# Design review: a minibinder for an Actinopolyspora SRPBCC family protein

The starting design was a 79-residue minibinder with four helices, the second of which lay across its target, an SRPBCC family protein from Actinopolyspora. None of these binders was made or tested; all structures and binding outcomes were computed.

Target sequence: MVEPEIDTRFELHAAVHVHADPHTVYDTVSDITRMGEWSPENTGGEWLTGTPGQPGSRFLGHNRGERNDWTTECEVVEAEHPRLFSWKVHSSVDAADTSVWSFEITPDENGCLLTQRYVMSELRHGLRVQLDELSERQASLFLARRRARLEGGMRHTVHAVKRTVERERGAAGDG

Starting design: SGFIGKIFDELAERNPKAAEKFFNVFLDYTISISQGGYIIIDFDRLKREIREVMRLGGFSEEKAEEAAERVAEYVKRML

Backbone model:
């Protein structure tokens, strides 16, 4: 019996137009201590080592899910103000099993396009173990739901950042 | 397919709603693994939820306890 290949690649994104200066958007999204304001799961972040916001600096992200809490330890990999801020999530199991998150900011006519991107270029160890226990149909269903949940969270994030930045810009203009 | 896949299939034959609940419980407890990070799992809660799902599927208390322990061991292996 020949089983079809399961698509295990994760390259996801969500984008929204923000009516604000790209520099302001960058300063907002690169402040990981504010992540709880726009992430559906993150409850806060804190810098650990290195110069905050610079490549090589490390931070914790604290998260709450439906049934469990978890803490990510992350490292800033790119910080090209105001265009790109990215970080990788450290794995305790396998360095090759890395996920990269980014915010990309592209200036446009009346502000900028804010894109959040998630890339898992190699299947993480725990996920590979999980998929080995499932039939192809079950594995496909699980991956599809995982992608949908991530994409929904990413859409929530970029729209929350937009609301926050535009509200703060409006308040400053009023003052 | 392994143990997790077999439980899911057995539940699906007995009670599709129980199978759906099993899948959602399993997904929720393991979603953070797929996002990366260090996870704290409430294994007592996980075992209770699995026992409840197995009961909904019409399994005996003995089978429900066995499944709860095996699922907990499996989740530990994923971490």
């Amino acid at each position: 019996m020949v089983e079809p290949e399961i698509d295990t690649r994760f390259e996801l994104h969500a984008a929204v137009h923000v009516h604000a200066d790209p520099h302001t958007v960058y300063d907002t999204v690169s402040d990981i201590t504010r992540m709880g304001e726009w992430s559906p799961e993150n409850t806060g972040g804190e810098w650990l080592t290195g110069t905050p916001g610079q490549p090589g600096s490390r931070f914790l992200g604290h998260n709450r899910g439906e049934r469990n809490d978890w803490t990510t330890e992350c490292e800033v990999v790119e910080a090209e103000h105001p265009r790109l801020f990215s970080w990788k999530v450290h794995s305790s199991v396998d360095a090759a099993d890395t996920s990269v998150w980014s915010f990309e900011i592209t200036p446009d006519e009346n502000g900028c396009l804010l894109t959040q991107r998630y890339v898992m270029s190699e299947l993480r160890h725990g996920l590979r173990v999980q998929l080995d226990e499932l039939s192809e149909r079950q594995a496909s269903l699980f991956l599809a739901r995982r992608r949908a949940r991530l994409e929904g969270g990413m859409r929530h994030t970029v729209h929350a950042v937009k609301r926050t930045v535009e509200r703060e810009r409006g308040a400053a203009g009023d003052g | 397919s392994g143990f997790i896949g077999k439980i899911f299939d057995e539940l699906a034959e007995r009670n599709p709603k129980a199978a759906e609940k099993f899948f959602n419980v399993f997904l929720d407890y393991t979603i953070s693994i797929s996002q990366g990070g260090y996870i704290i799992i409430d294994f007592d809660r996980l075992k209770r939820e699995i026992r409840e799902v197995m009961r909904l599927g019409g399994f005996s208390e003995e089978k429900a306890e066995e499944a709860a322990e095996r699922v907990a061991e499996y989740v530990k292996r994923m971490l």

The binder's second helix ran from the target's Leu141 and Phe142, past Arg145, Arg146 and Arg149, to Arg67 and Trp70. The following binder loop paired with the strand backbone at target Thr71. The first and fourth helices converged around target Glu133, while the third approached target Arg67.

Each trial applied mutations to the best binder so far, called the template, and was judged against it.

## 1. Serine 1 to histidine

With serine 1 changed to histidine, the binder was predicted to perform like the template. Both side chains rested against target Leu134 and Ser135, so the larger ring at the binder's tip found no new partner. Serine stayed.

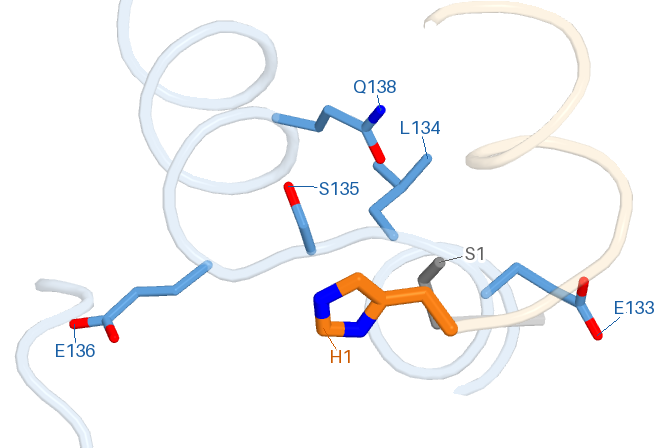
Serine 1 to histidine, with the old side chain in gray, the new one in orange and target residues, including Leu134 and Ser135, in blue. Here and below, any dashes link polar atoms that lie close in one sampled model; the discussion ignores those that don't recur across predictions.

## 2. Phenylalanine 3 to glutamine and glutamate 49 to aspartate

Predicted affinity for phenylalanine 3 to glutamine with glutamate 49 to aspartate was essentially unaltered. Position 3, in the first helix, bonded to target Glu133 through its backbone with either side chain. In the third helix, the shorter aspartate lost packing against target Arg67 but preserved the salt bridge. Neither mutation was kept.

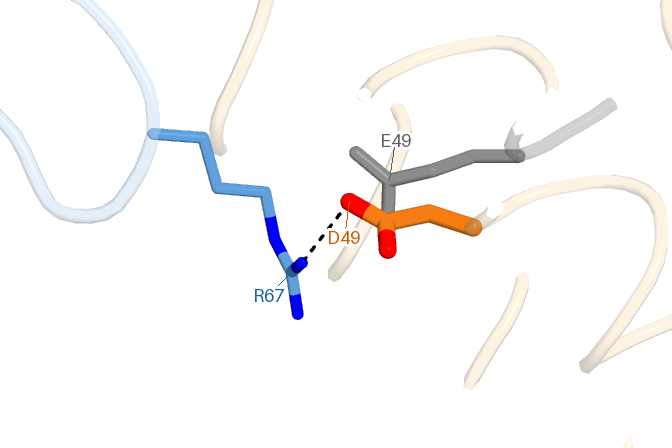
Glutamate 49 to aspartate, beside target Arg67.

## 3. Isoleucine 33 to leucine

I'd call isoleucine 33 to leucine neutral for predicted binding. This second-helix residue only grazed target Arg124 and Gly126, and leucine merely brushed Arg124, so there was apparently little to disturb. The template stood.

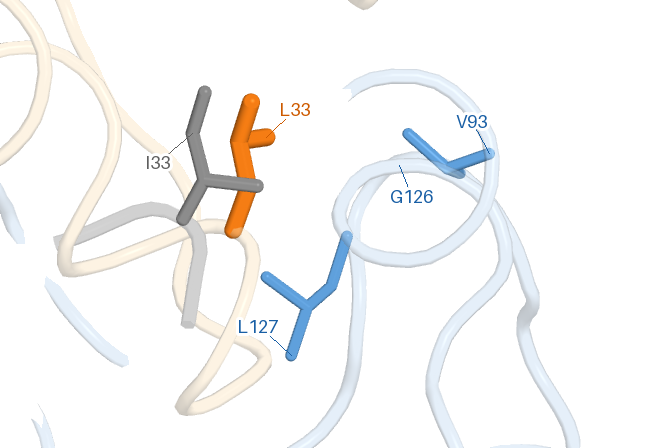
Isoleucine 33 to leucine, with target Val93, Gly126 and Leu127.

## 4. Glutamate 49 to glutamine and tyrosine 74 to phenylalanine

Assessed together, glutamate 49 to glutamine and tyrosine 74 to phenylalanine gave a binder expected to match the template. Binder Gln49 still touched target Arg67, without the salt bridge. In the fourth helix, losing the hydroxyl replaced hydrogen bonds to the backbone of target Val129 and Gln130 with packing. These polar contacts appeared dispensable, but the pair was not adopted.

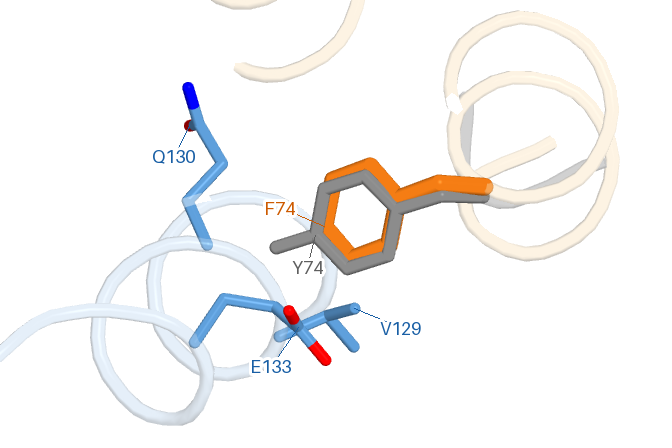
Tyrosine 74 to phenylalanine, near target Val129, Gln130 and Glu133.

## 5. Isoleucine 33 to threonine

Modelled affinity for isoleucine 33 to threonine stayed about level. The smaller, polar side chain only skimmed target Gln130, while binder Gln35 gained a hydrogen bond to target Trp70. Like leucine, threonine suggested a peripheral, tolerant position. Isoleucine remained.

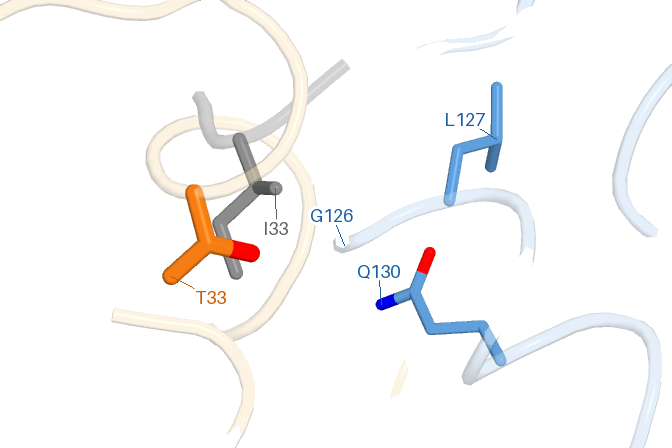
Isoleucine 33 to threonine, with target Gly126, Leu127 and Gln130.

## 6. Tyrosine 29 to glutamate

Tyrosine 29 to glutamate counted as neutral for predicted binding. The second-helix ring had leaned on target Arg67. Glutamate formed no salt bridge with that arginine and instead hydrogen-bonded to target Asn68, perhaps an even trade. The template was unchanged.

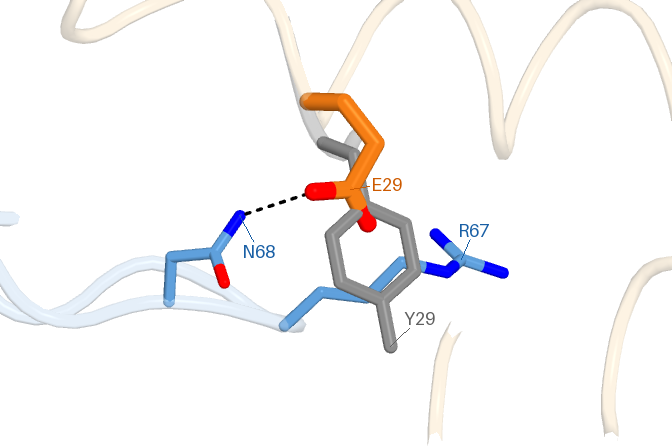
Tyrosine 29 to glutamate, beside target Arg67 and Asn68.

## 7. Isoleucine 31 to tyrosine

With isoleucine 31 changed to tyrosine, the binder was predicted to outperform the template by a wide margin. From the second helix, isoleucine had reached target Arg146 and Arg149. Tyrosine retained these, extended to target Trp70 and Leu150, and hydrogen-bonded to target Glu41.

The likely explanation was a pocket that isoleucine had underfilled. A flat ring can lie against aromatic, aliphatic and arginine side chains while presenting a hydroxyl to a carboxylate. Tyr31 entered the template.

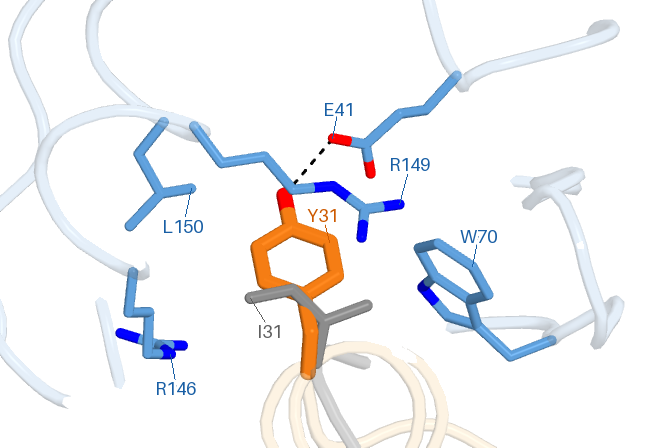
Isoleucine 31 to tyrosine, among target Glu41, Trp70, Arg146, Arg149 and Leu150.

## 8. Glutamine 35 to alanine

Predicted affinity for glutamine 35 to alanine was severely compromised. At the end of the second helix, glutamine had nestled against target Trp70, whereas alanine made only faint contact with it and its surroundings. Binder Leu27 also lost contact with target Arg145, and binder Asp28 its hydrogen bond to the backbone of target Arg67. A methyl group probably left too much space unfilled. Glutamine was retained.

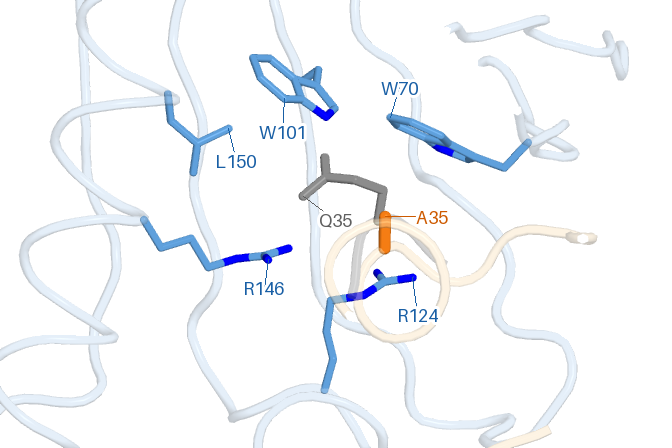
Glutamine 35 to alanine, with target Trp70, Trp101, Arg124, Arg146 and Leu150.

## 9. Phenylalanine 26 to methionine

I'd call phenylalanine 26 to methionine a winner for predicted binding. The second-helix ring had contacted target Gln130 and Phe142, and methionine kept only Phe142. A flexible chain may have fitted more easily than a rigid ring, but the contacts did not explain the gain. Met26 was carried forward.

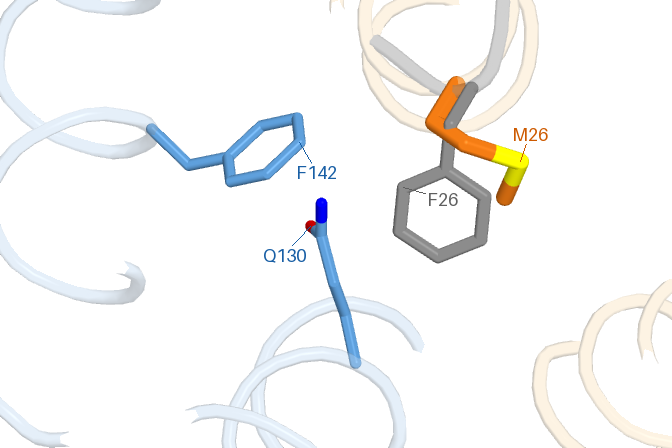
Phenylalanine 26 to methionine, near target Gln130 and Phe142.

## 10. Glycine 37 to serine

Assessed in the model, glycine 37 to serine performed like the template. In the loop after the second helix, glycine had hardly engaged the target. Serine hydrogen-bonded to the backbone of target Thr71, Glu73 and His90.

Nearby, binder Gln35 moved from target Trp70 to hydrogen bonds with Tyr118 and Arg146, while the backbone of binder Ser34 lost its bond to that arginine. Gains and losses may have cancelled, and the template stood.

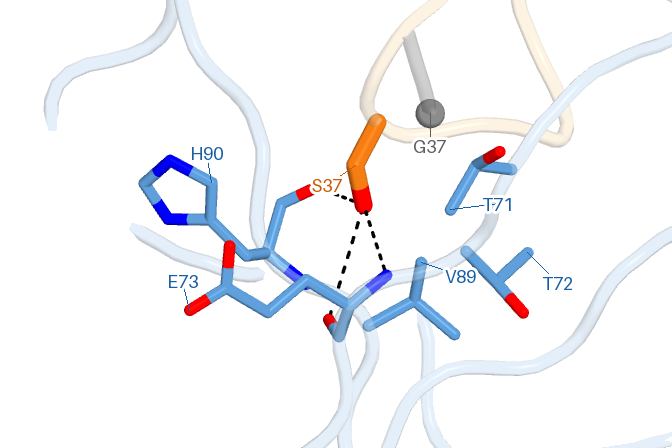
Glycine 37 to serine, beside target Thr71, Thr72, Glu73 and His90.

## 11. Glycine 37 to serine and tyrosine 74 to isoleucine

Predicted affinity for glycine 37 to serine with tyrosine 74 to isoleucine was improved. Binder Ser37 repeated its earlier contacts and added a backbone hydrogen bond to target Ser92. Binder Ile74 stayed against target Glu133 but gave up tyrosine's contacts with Gln130. Elsewhere, binder Ile4 reached target Leu134, and binder Thr30 reached target Leu127.

Since serine alone had been neutral, isoleucine seemed to make the difference, by itself or in cooperation with serine. Removing the ring, which phenylalanine had preserved in trial 4, may have let neighbouring helices settle closer. Both mutations joined the template.

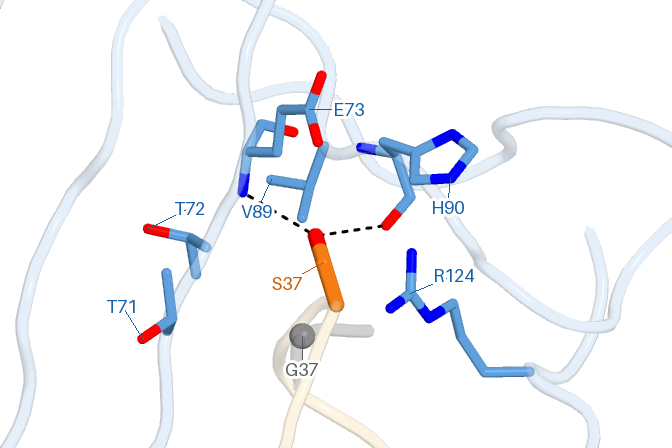
Glycine 37 to serine, with target Thr71, Glu73, His90 and Arg124.

## 12. Leucine 27 to isoleucine and arginine 45 to alanine

I'd rate leucine 27 to isoleucine with arginine 45 to alanine neutral for modelled binding. In the second helix, either isomer lay against target Phe142 and Arg145. In the third, alanine removed a positive charge near target Arg67, but also the packing and hydrogen bond to that residue, possibly offsetting any relief from repulsion. Neither mutation was retained.

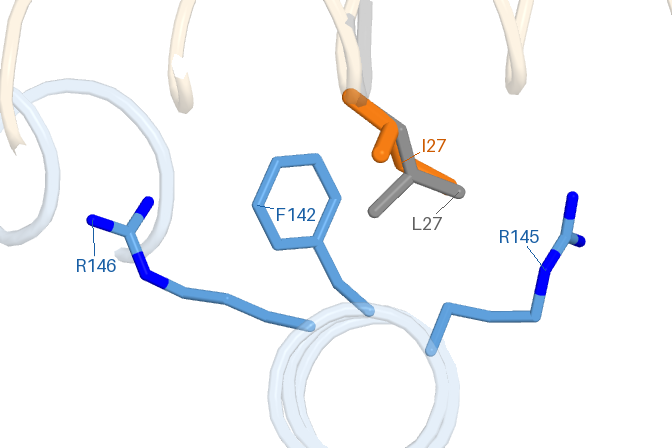
Leucine 27 to isoleucine, near target Phe142, Arg145 and Arg146.

## 13. Threonine 30 to asparagine

With threonine 30 changed to asparagine, the binder was expected to perform much like the template. This second-helix position stayed against target Leu127, Gln130 and Phe142. It exchanged a hydrogen bond to Gln130 for bonds to target Arg146 and the Gly126 backbone, suggesting that either compact polar residue could find partners. Threonine stayed.

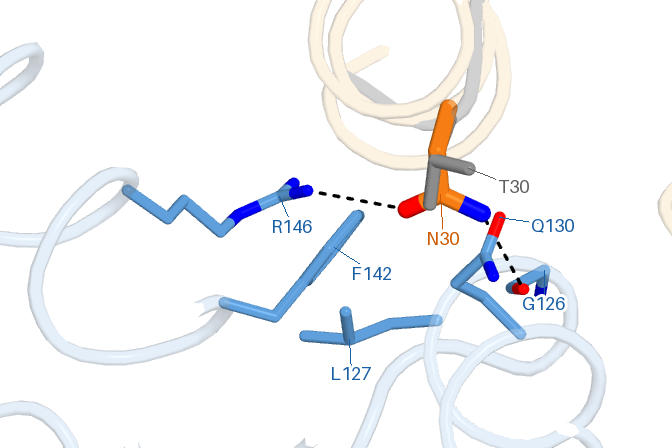
Threonine 30 to asparagine, among target Gly126, Leu127, Gln130, Phe142 and Arg146.

## 14. Leucine 27 to isoleucine

Computed affinity for leucine 27 to isoleucine alone was effectively unaltered. Contact with target Phe142 and Arg145 persisted, so this patch seemed indifferent to where the hydrophobic chain branched. The result also implied that alanine had mattered little in trial 12. Leucine remained.

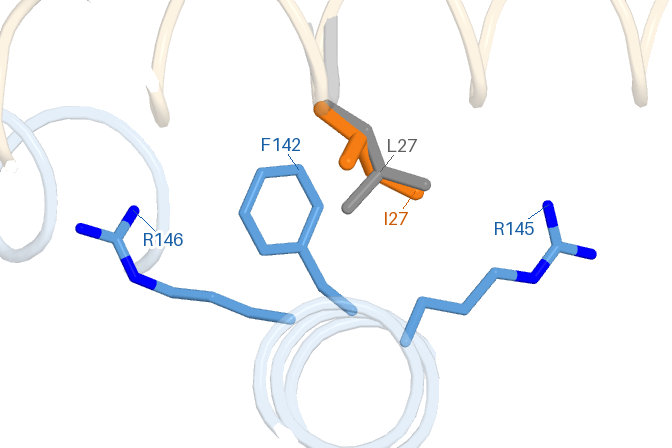
Leucine 27 to isoleucine, beside target Phe142, Arg145 and Arg146.

## 15. Isoleucine 4 to arginine and leucine 27 to glutamate

I'd call isoleucine 4 to arginine with leucine 27 to glutamate a loser for predicted binding. In the first helix, arginine gained a hydrogen bond to target Gln130 but left Leu134. Binder Glu27 formed a salt bridge with target Arg145, yet placed a charge against Phe142.

The new polar bonds probably failed to repay lost hydrophobic contact and the cost of stripping water from charged groups. Neither mutation could be blamed separately, and both were dropped.

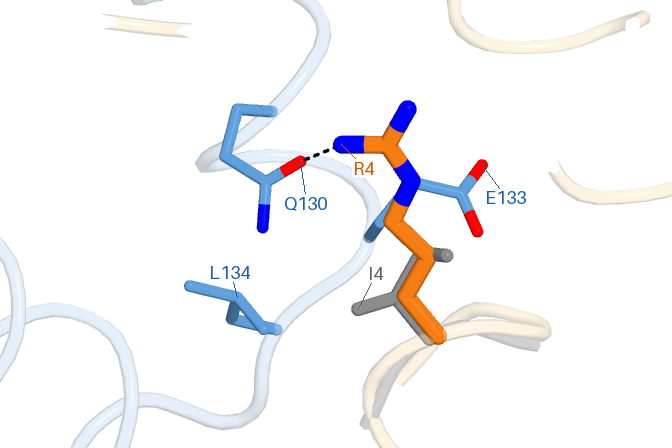
Isoleucine 4 to arginine, with target Gln130, Glu133 and Leu134.

## 16. Methionine 78 to isoleucine

With methionine 78 changed to isoleucine, the binder was predicted to underperform the template. Both fourth-helix residues touched target Gly126, Val129 and Gln130. However, binder Thr30 lost its contact with target Leu127 and its hydrogen bond to Gln130, and binder Glu20 lost its salt bridge to target Arg145. The shorter, branched side chain may have shifted how the second helix sat. Methionine was kept.

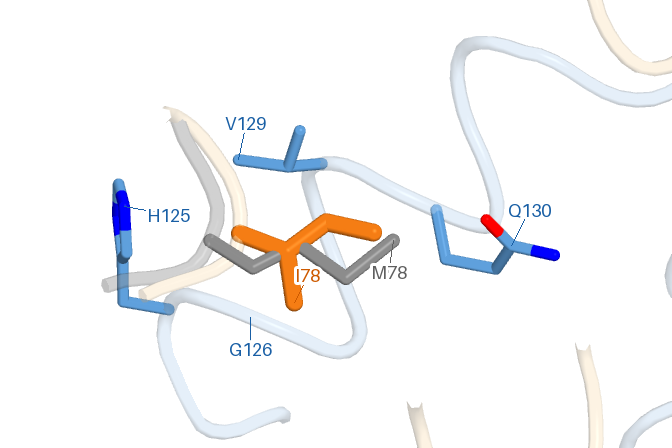
Methionine 78 to isoleucine, near target His125, Gly126, Val129 and Gln130.

## 17. Serine 1 to tyrosine

Predicted affinity for serine 1 to tyrosine was little changed. Like histidine, tyrosine met the same target residues as serine, Leu134 and Ser135, although binder Ile4 lost touch with Leu134. Bulk at the terminus again seemed to add nothing, and the template stood.

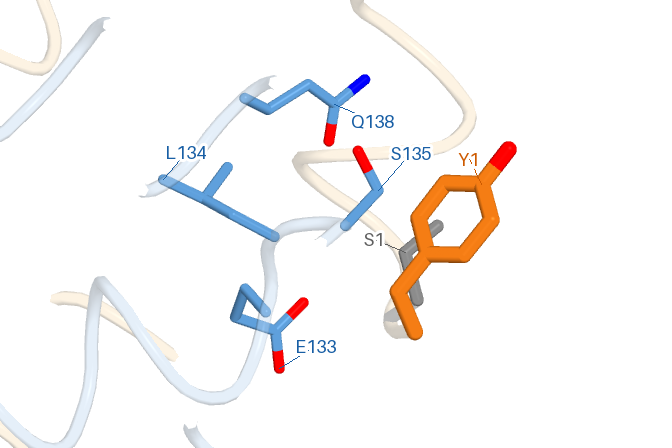
Serine 1 to tyrosine, beside target Glu133, Leu134, Ser135 and Gln138.

## 18. Glutamate 20 to methionine

Glutamate 20 to methionine came out neutral for predicted binding. A salt bridge from the second helix to target Arg145 gave way to a glancing contact. Such bridges often contribute little where water competes for the charges, which may have applied here. Glutamate stayed.

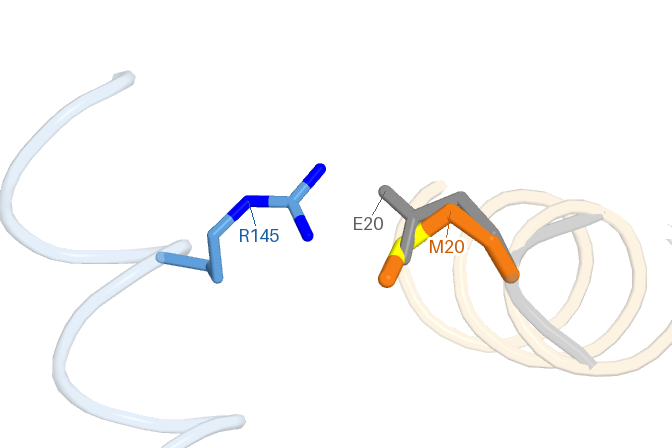
Glutamate 20 to methionine, near target Arg145.

## The best design

The highest-ranked variant was the template from trial 11, predicted to bind far better than the start. It combined phenylalanine 26 to methionine, isoleucine 31 to tyrosine, glycine 37 to serine and tyrosine 74 to isoleucine.

Final design: SGFIGKIFDELAERNPKAAEKFFNVMLDYTYSISQGSYIIIDFDRLKREIREVMRLGGFSEEKAEEAAERVAEIVKRML

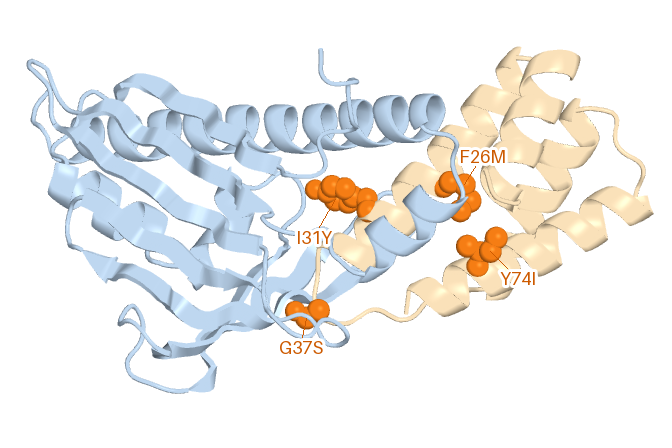
The final complex, with the target in pale blue, the binder in pale orange and the side chains that differ from the start as orange spheres.

## What this target wants from a binder

The predictions favored, above all, a second helix that filled the space around target Trp70 and Arg146. Binder position 31 did best with tyrosine, whose hydroxyl reached target Glu41. Position 35 favored the long, polar glutamine, which in the final design bonded to target Tyr118 and Arg146.

Around that centre, the predictions favored flexible methionines at binder positions 26 and 78, and serine at 37 combined with isoleucine at 74. They accepted leucine or isoleucine at 27 and a compact polar residue at 30. Backbone hydrogen bonds to target Glu133 and Thr71 flanked these side chains in both the starting and final designs.

The changes to avoid, by these predictions, were shortening binder Gln35 to alanine, replacing Met78 with isoleucine, and introducing charges at positions 4 and 27 together. The mutations tried at binder positions 1, 3, 20, 29, 33, 45 and 49 made little difference. Although the target surface was rich in arginine, predicted binding seemed to depend more on side-chain fit than on peripheral salt bridges.